# A nanobody against a bacterial BFN domain-containing protein

Target, a bacterial BFN domain-containing protein: MYIQMKVAGLTLDSSSNTPVLLLRDEAEKHLVPIWIGIVEASAIATELEKIPIARPMTHDLIKSVVVALGATVERVEVTDLRDNTYYAAIHMRTAQGVHVIDARPSDAIALALRAGANIFVEERVIEKSTRGGESPHSGSSDKDKWTEFLESLDPEDFGKYKM

Starting nanobody, numbered sequentially along the chain: QVQLVESGGGVVQAGGSLRLSCAASGSIYSINIMAWYRQAPGNVRRLVAAIFVLDDRTNYEDSVRGRFTISRDNAENTVSLQMNSLKPEDTAIYYCNVERNIFGLGKRVNSWGQGTQVTVSS

This is the structural model for those sequences.
Amino acid sequence: MYIQMKVAGLTLDSSSNTPVLLLRDEAEKHLVPIWIGIVEASAIATELEKIPIARPMTHDLIKSVVVALGATVERVEVTDLRDNTYYAAIHMRTAQGVHVIDARPSDAIALALRAGANIFVEERVIEKSTRGGESPHSGSSDKDKWTEFLESLDPEDFGKYKM
Amino acid sequence: QVQLVESGGGVVQAGGSLRLSCAASGSIYSINIMAWYRQAPGNVRRLVAAIFVLDDRTNYEDSVRGRFTISRDNAENTVSLQMNSLKPEDTAIYYCNVERNIFGLGKRVNSWGQGTQVTVSS
């Protein structure tokens, strides 16, 4: 069974320096974190923050091709999580019917955001994400993470940390 | 751009409690960390508490651990600091801070509130 979700945000897993896409249902009962690449995170962030882009990027181009061919992105689905790999599908409607296209969740969601399509997550993916909701890497100590946080501060904020 | 609006400061007797709140608006989708800092007169601004958006994990300055609780409300994009068992040493200007990542630019950006005064009298 699929649950409709929305992009709640894009954050950073500072222990691994890896972007994390956050999906949340409207009832706010579930949070699904999906670790993604920096390039894919950039594509999602650009649309989420409405960052002006001088030239169309890859996902903008994909949407333009879809529109030029008279097709519609009907919905996207995060369909499975197997061996730490997420699977997704793009449901695309054309004059000939609905085509189901295999995709990474990051690309499917980047397209969905641009196309205004709804995002769905299969219930088993939510269950697997909740049980494995720990950071994918926990080799850093709490002190290392605290240090990373402090180092992220802009020097122009001038807060000195010495006593 | 992120705008931060703080509230909840004031004057309280030692042993009392206050709750600070900070609402974030604007470019809120890429926030990594929400935090509270404080600056006592004649001192540098110091981290009091932080909360990570990914997993709501928290970290506290040793002097406030067990007395202060940082929390956030995802629906309202707010971070709060519950301050219990307040001491005169807690007197400071408290600042809300968010760190966000600009993935398209590979940068981390910090935004600050205007600060709210907390005064703990003996």

All structures and binding outcomes here are computed predictions, untested by experiment.

## 1. I31T/N32H

The sequence containing I31T/N32H, in CDR1, was predicted to bind about as tightly as the starting nanobody. T31 kept the backbone hydrogen bond to target T11. H32 still lay against target L12 but gave up the asparagine's hydrogen bonds to T11 and the L12 backbone. The pose shifted and new contacts appeared, including binder L105 against target I51, which may have compensated. The starting sequence remained the working design.

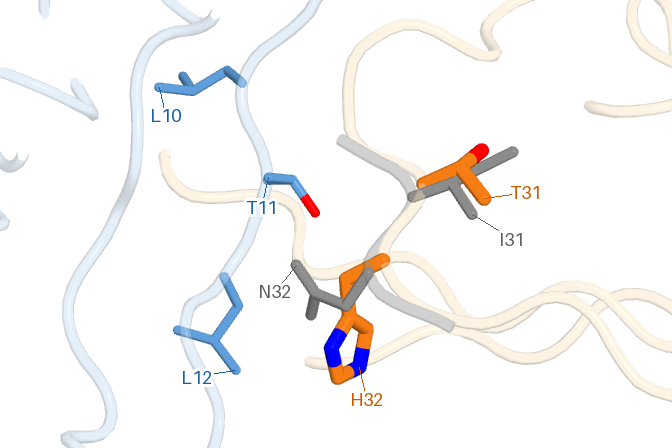
N32H and I31T beside target L10, T11 and L12, with old side chains gray, new ones orange and target residues blue. Throughout, dashed lines are the polar contacts of just the one model drawn; the text goes by what most predictions agree on, which may be fewer bonds.

## 2. F52L/G104N

Think of F52L/G104N as a predicted upgrade to binding. In CDR2, F52 had only grazed target S14, whereas the smaller, more flexible leucine settled against target W146. In CDR3, N104 brushed target S42 much as the glycine had. The new hydrophobic contact is the likelier explanation, although the mutations were not separated. This variant became the working design.

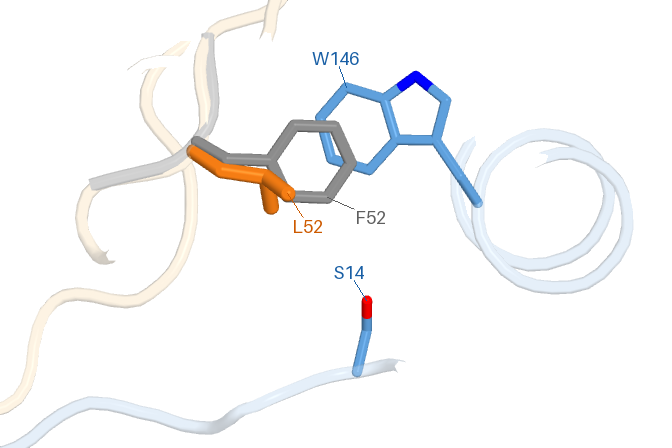
F52L with target S14 and W146.

## 3. D55N/F103I

With D55N/F103I, the nanobody was predicted to be a far looser binder than the working design. CDR2 residue 55 made no lasting contact in either form. In CDR3, F103 had rested in a largely hydrophobic patch of target L10, P19, I38, A41 and S42. Isoleucine reached all but S42, yet the pose moved and binder I31 lost its backbone hydrogen bond to target T11. A short, branched side chain probably fills this site less well than a flat ring. Both mutations were dropped.

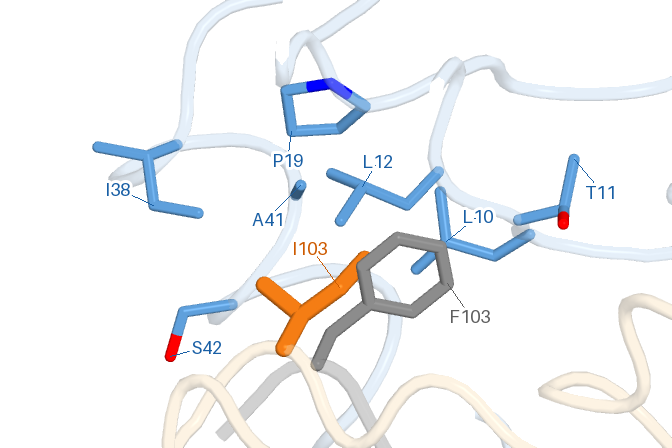
F103I among target L10, P19, I38, A41 and S42.

## 4. A50I/F103N

The sequence containing A50I/F103N was predicted to bind much more loosely. It could not be placed reliably on the target, so only the old contacts offer clues. Asparagine would put a polar amide in the hydrophobic site of binder F103, while isoleucine might crowd the spot where CDR2's small A50 met target W146 and L150. Neither was kept.

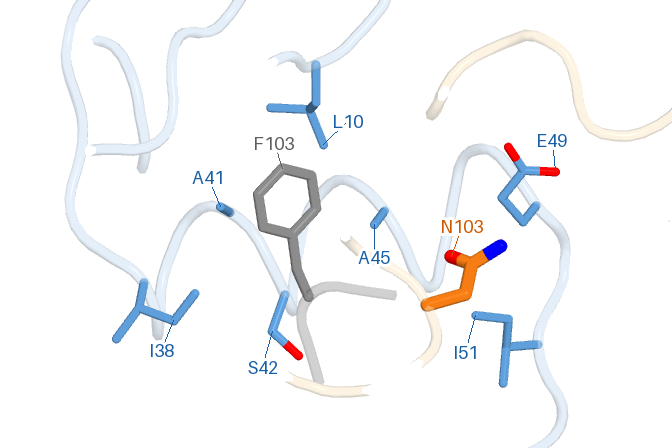
F103N laid onto the earlier design's pose, near target L10, I38, A41, S42 and A45.

## 5. V53L/R108A

V53L/R108A amounted to a downgrade in predicted binding. CDR2 residue 53 stayed peripheral, with valine skimming target T11 and L22 and leucine only T11. In CDR3, alanine could not replace the hydrogen bond from R108 to target N17. That was the more visible loss and plausibly the costlier one. The working design stood.

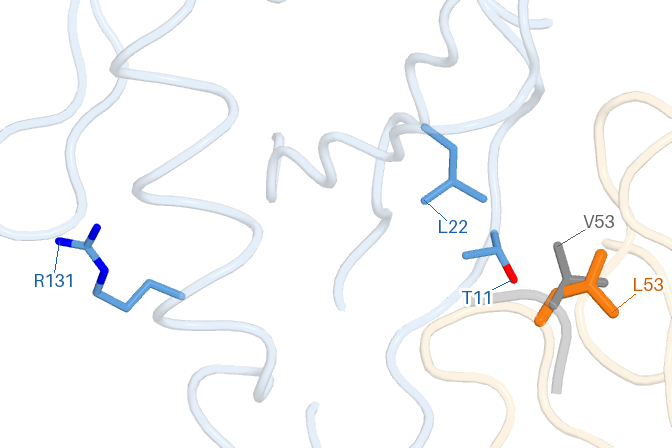
V53L near target T11, L22 and R131.

## 6. D55N/I102L

Next came D55N/I102L, which was predicted to bind about as tightly as the working design. Neither CDR2 residue 55 nor CDR3 residue 102 engaged the target consistently, before or after. The pair was not carried forward, but the apparent tolerance of D55N here points to F103I as the main cause of the drop in variant 3.

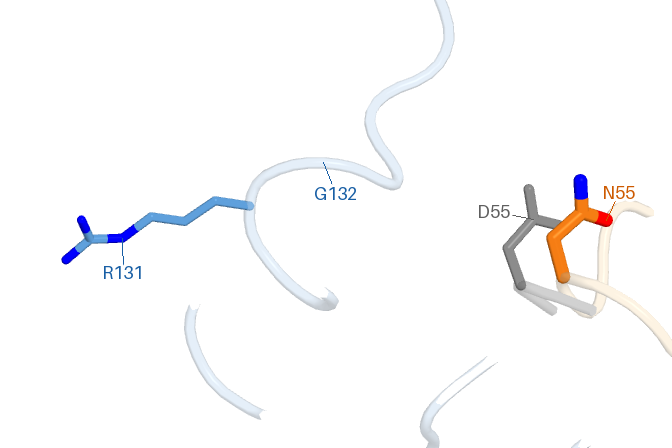
D55N near target R131 and G132.

## 7. S30T/R57S

The sequence containing S30T/R57S was predicted to bind more tightly. In CDR1, S30 had been only loosely near target L10, A45 and E49. Threonine sat against E49 and hydrogen-bonded to it through both backbone and side chain, its extra methyl perhaps steadying the hydroxyl.

In CDR2, R57 had grazed target S14 and D142, while serine lay lightly by target K145 and W146. Binder L52 now reached K145, and binder D55 formed a salt bridge with it. Removing a bulky positive neighbour may have let the lysine approach. Either mutation could account for the gain, and both entered the working design.

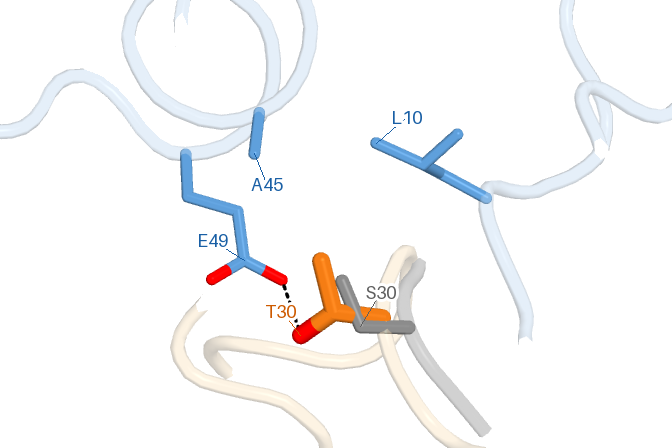
S30T with target L10, A45 and E49.

## 8. Y29L/N32Q

Think of Y29L/N32Q, in CDR1, as a large downgrade to predicted binding. L29 kept the main-chain hydrogen bond with target L10 and touched A8, G9 and L48, but lost the tyrosine's contacts with target E49. The longer Q32 no longer hydrogen-bonded to target T11 or L12, and binder I31 lost its bond to T11 too. Since variant 1 tolerated losing the N32 bonds, the wider loosening of the loop is a better explanation. The variant was discarded.

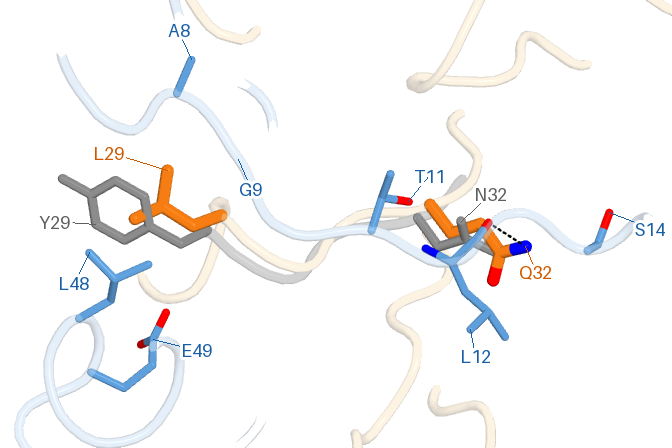
Y29L and N32Q with target A8, G9, T11, L12, L48 and E49.

## 9. D55W/E99V

D55W/E99V gave a much looser predicted binder than the working design. In CDR2, tryptophan traded the salt bridge with target K145 for contact with target T11 and L22. In CDR3, valine lost the glutamate's faint touch on target F149. The pose shifted, and binder I31 and N32 lost hydrogen bonds to target T11 and L12, respectively. The bulky indole may have gained its contacts by displacing CDR1. Neither mutation was retained.

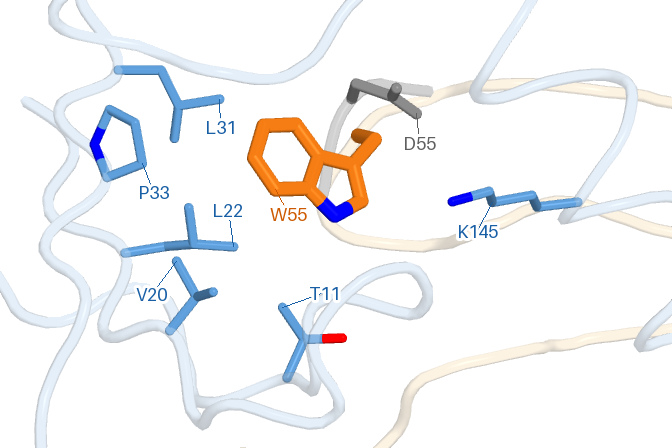
D55W with target T11, V20, L22 and K145.

## 10. F103L/N110T

The sequence containing F103L/N110T, in CDR3, was predicted to bind more loosely. F103 had spanned target L10, T11, P19, I38, A41 and S42, but leucine held only A41, and the bond from binder I31 to target T11 disappeared. Binder residue 110 stayed clear of the target in both forms, so hydrophobicity alone seemed insufficient at 103. The working design was unchanged.

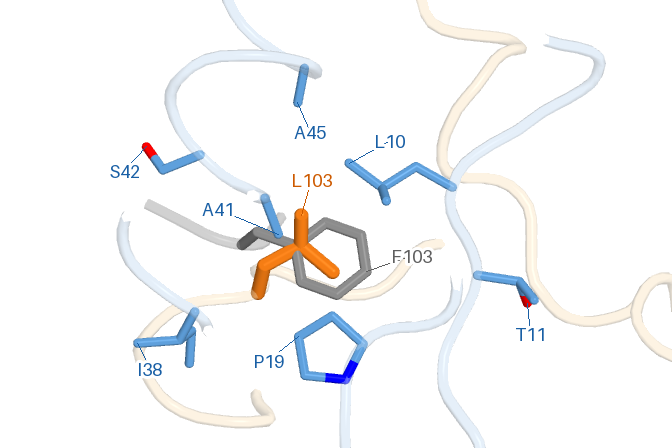
F103L among target L10, T11, P19, I38, A41 and S42.

## 11. S27Y/T30V

S27Y/T30V, in CDR1, was a downgrade in predicted binding. Y27 leaned on target E49, which serine had scarcely reached. V30, however, lost the threonine's hydrogen bonds to E49 and lay against target L10 instead. Valine has nearly threonine's shape without the hydroxyl, suggesting that polarity mattered here. The pair was set aside.

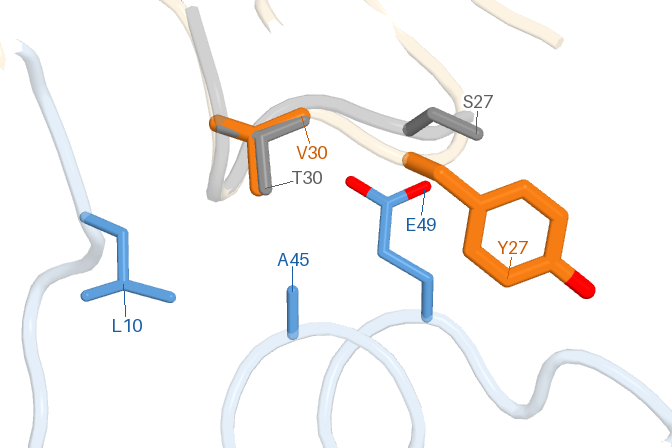
T30V and S27Y with target L10, A45 and E49.

## 12. L52A/N59D

With L52A/N59D, in CDR2, the nanobody was predicted to bind about as tightly as the working design. A52 lost target K145 but still met W146, as did D59. Binder I33 gained contact with W146, and binder A35 and Y37 with target F149. This hydrophobic face apparently could redistribute its packing, so leucine at 52 did not look essential. With no clear gain, L52 and N59 stayed.

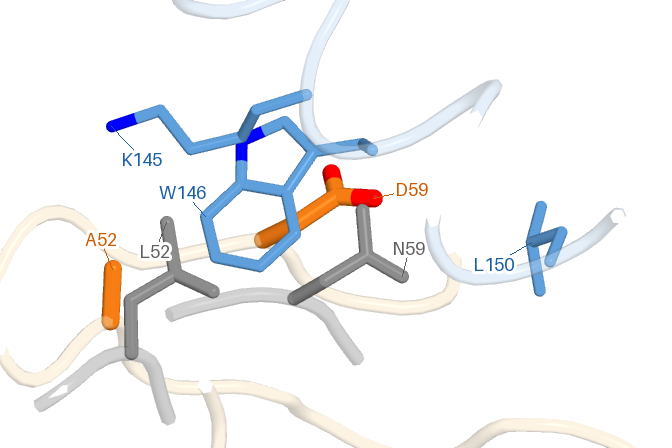
L52A and N59D with target K145, W146 and L150.

## 13. N59Y/F103L

The sequence containing N59Y/F103L was predicted to bind less tightly. In CDR2, tyrosine extended the contact from target W146 to L150, and binder T58 gained a backbone hydrogen bond to W146. But L103 retained only target S42, and binder I31 again lost its bond to target T11. The resemblance to variant 10 implicates F103L and leaves the worth of N59Y open. Both were dropped.

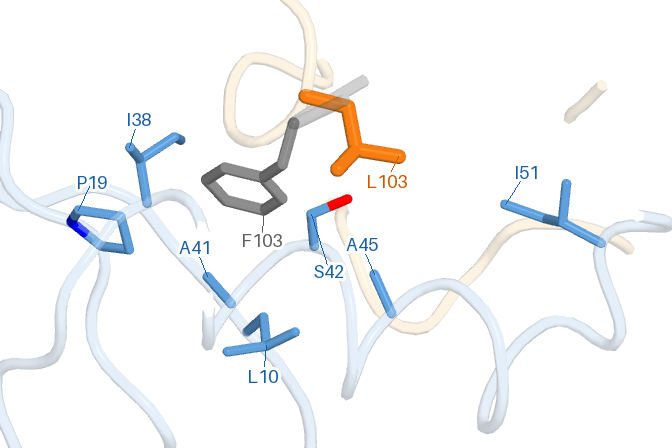
F103L beside target L10, P19, I38, A41 and S42.

## 14. T30S/N104D

Think of T30S/N104D as a predicted downgrade to binding. Back at serine, binder residue 30 lost its hydrogen bonds and close fit with target E49, although binder S27 picked up a bond to that glutamate. CDR3's D104 skimmed target S42 as asparagine had. With variant 11, this suggests that position 30 benefits from both hydroxyl and methyl, though the new charge at 104 may also have cost something. T30 and N104 remained.

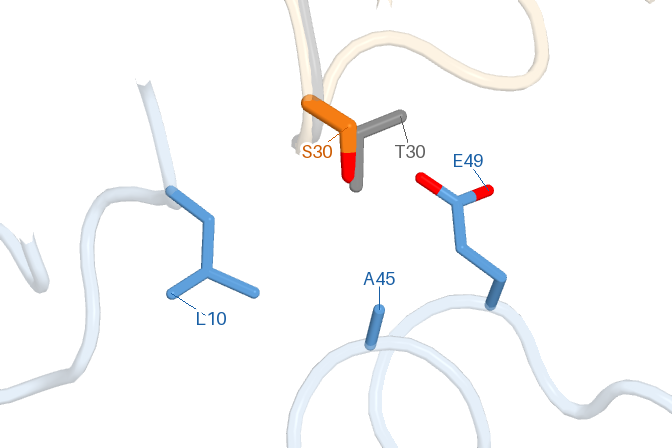
T30S with target L10, A45 and E49.

## 15. Y29S/R100K

Y29S/R100K produced a looser predicted binder than the working design. S29 preserved CDR1's backbone bonds to target L10 and E49 and still touched L48, but no longer rested against E49. In CDR3, K100 formed a salt bridge with E49, which arginine had only approached, while binder F103 lost contact with target S42. The new ion pair apparently did not repay the lost packing, and the variant was not kept.

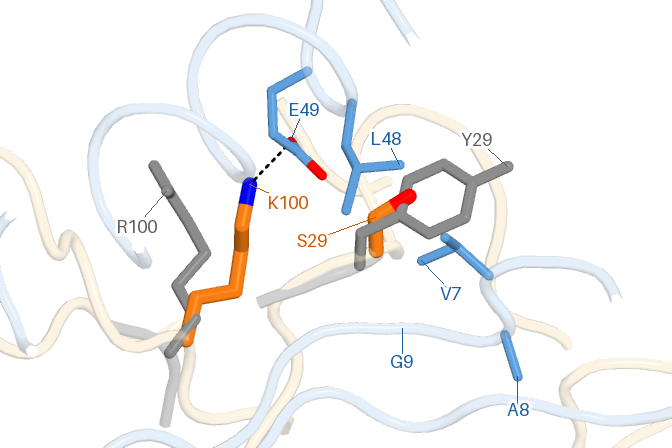
Y29S and R100K with target G9, L48 and E49.

## 16. L54T/R108D

The sequence containing L54T/R108D was predicted to bind far more loosely. No trustworthy complex emerged. In the working design, CDR2's L54 had covered target T11, D13 and V20, which a short, polar threonine would probably do poorly. CDR3's R108 had hydrogen-bonded to target N17 and paired with target E148, which aspartate would be expected to repel. Either could explain the result, and both were rejected.

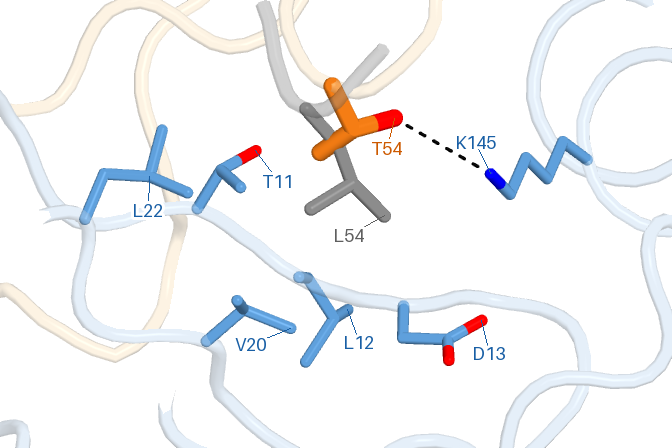
L54T near target T11, D13, V20 and L22.

## 17. S27K/Y29I

S27K/Y29I, in CDR1, counted as a downgrade in predicted binding. K27 stayed at the fringe of target E49 without forming a salt bridge. I29 kept the tyrosine's backbone bonds and its contacts with target L48 and E49, and added G9. The contacts do not explain this loss. The working design was retained.

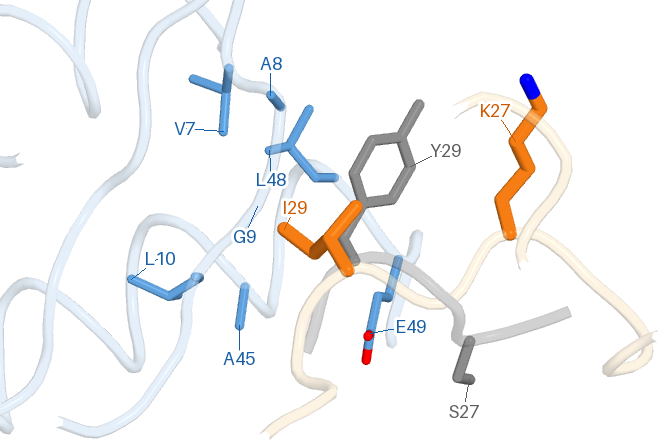
Y29I and S27K with target G9, L10, L48 and E49.

## The final design and what the target wants

The best design was variant 7, carrying S30T/F52L/R57S/G104N. It had a confidently modelled interface and was predicted to bind far better than the start.

Final sequence: QVQLVESGGGVVQAGGSLRLSCAASGSIYTINIMAWYRQAPGNVRRLVAAILVLDDSTNYEDSVRGRFTISRDNAENTVSLQMNSLKPEDTAIYYCNVERNIFNLGKRVNSWGQGTQVTVSS

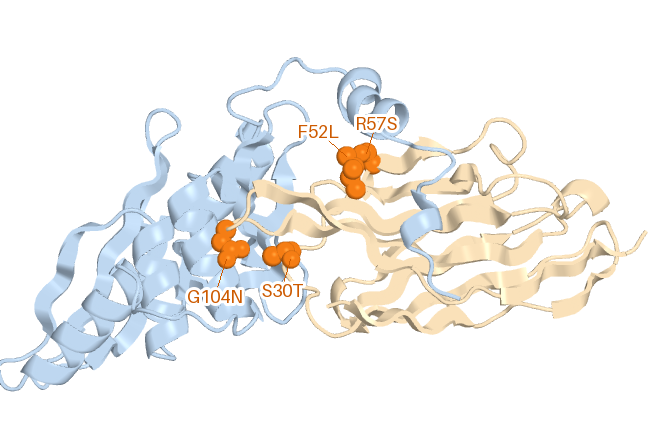
The final complex, with the target pale blue, the binder pale orange and side chains that differ from the start as orange spheres.

The predictions favor phenylalanine at binder 103, spread across target L10, T11, P19, I38, A41 and S42. Every variant with an aliphatic or polar replacement fared worse. In CDR1 they favor tyrosine at 29 against target L48 and E49, threonine at 30 bonding to E49, and intact backbone hydrogen bonds from 29 and 31 to target L10 and T11.

Target W146, F149 and L153 suit a mostly hydrophobic binder surface, supplied by I33, Y37, L47, A50 and L52, with some latitude at 52 and neighbouring 59. Binder L54 covers target T11, D13 and V20. Among the charges, the predictions favor D55 opposite target K145, with a small uncharged residue at 57, and R108 reaching target N17 and E148.

Because mutations came in pairs, these preferences are inferences. On that footing, the predictions argue against shrinking binder 29 or 103, replacing the threonine at 30, putting a bulky ring at 55, or removing the positive charge at 108.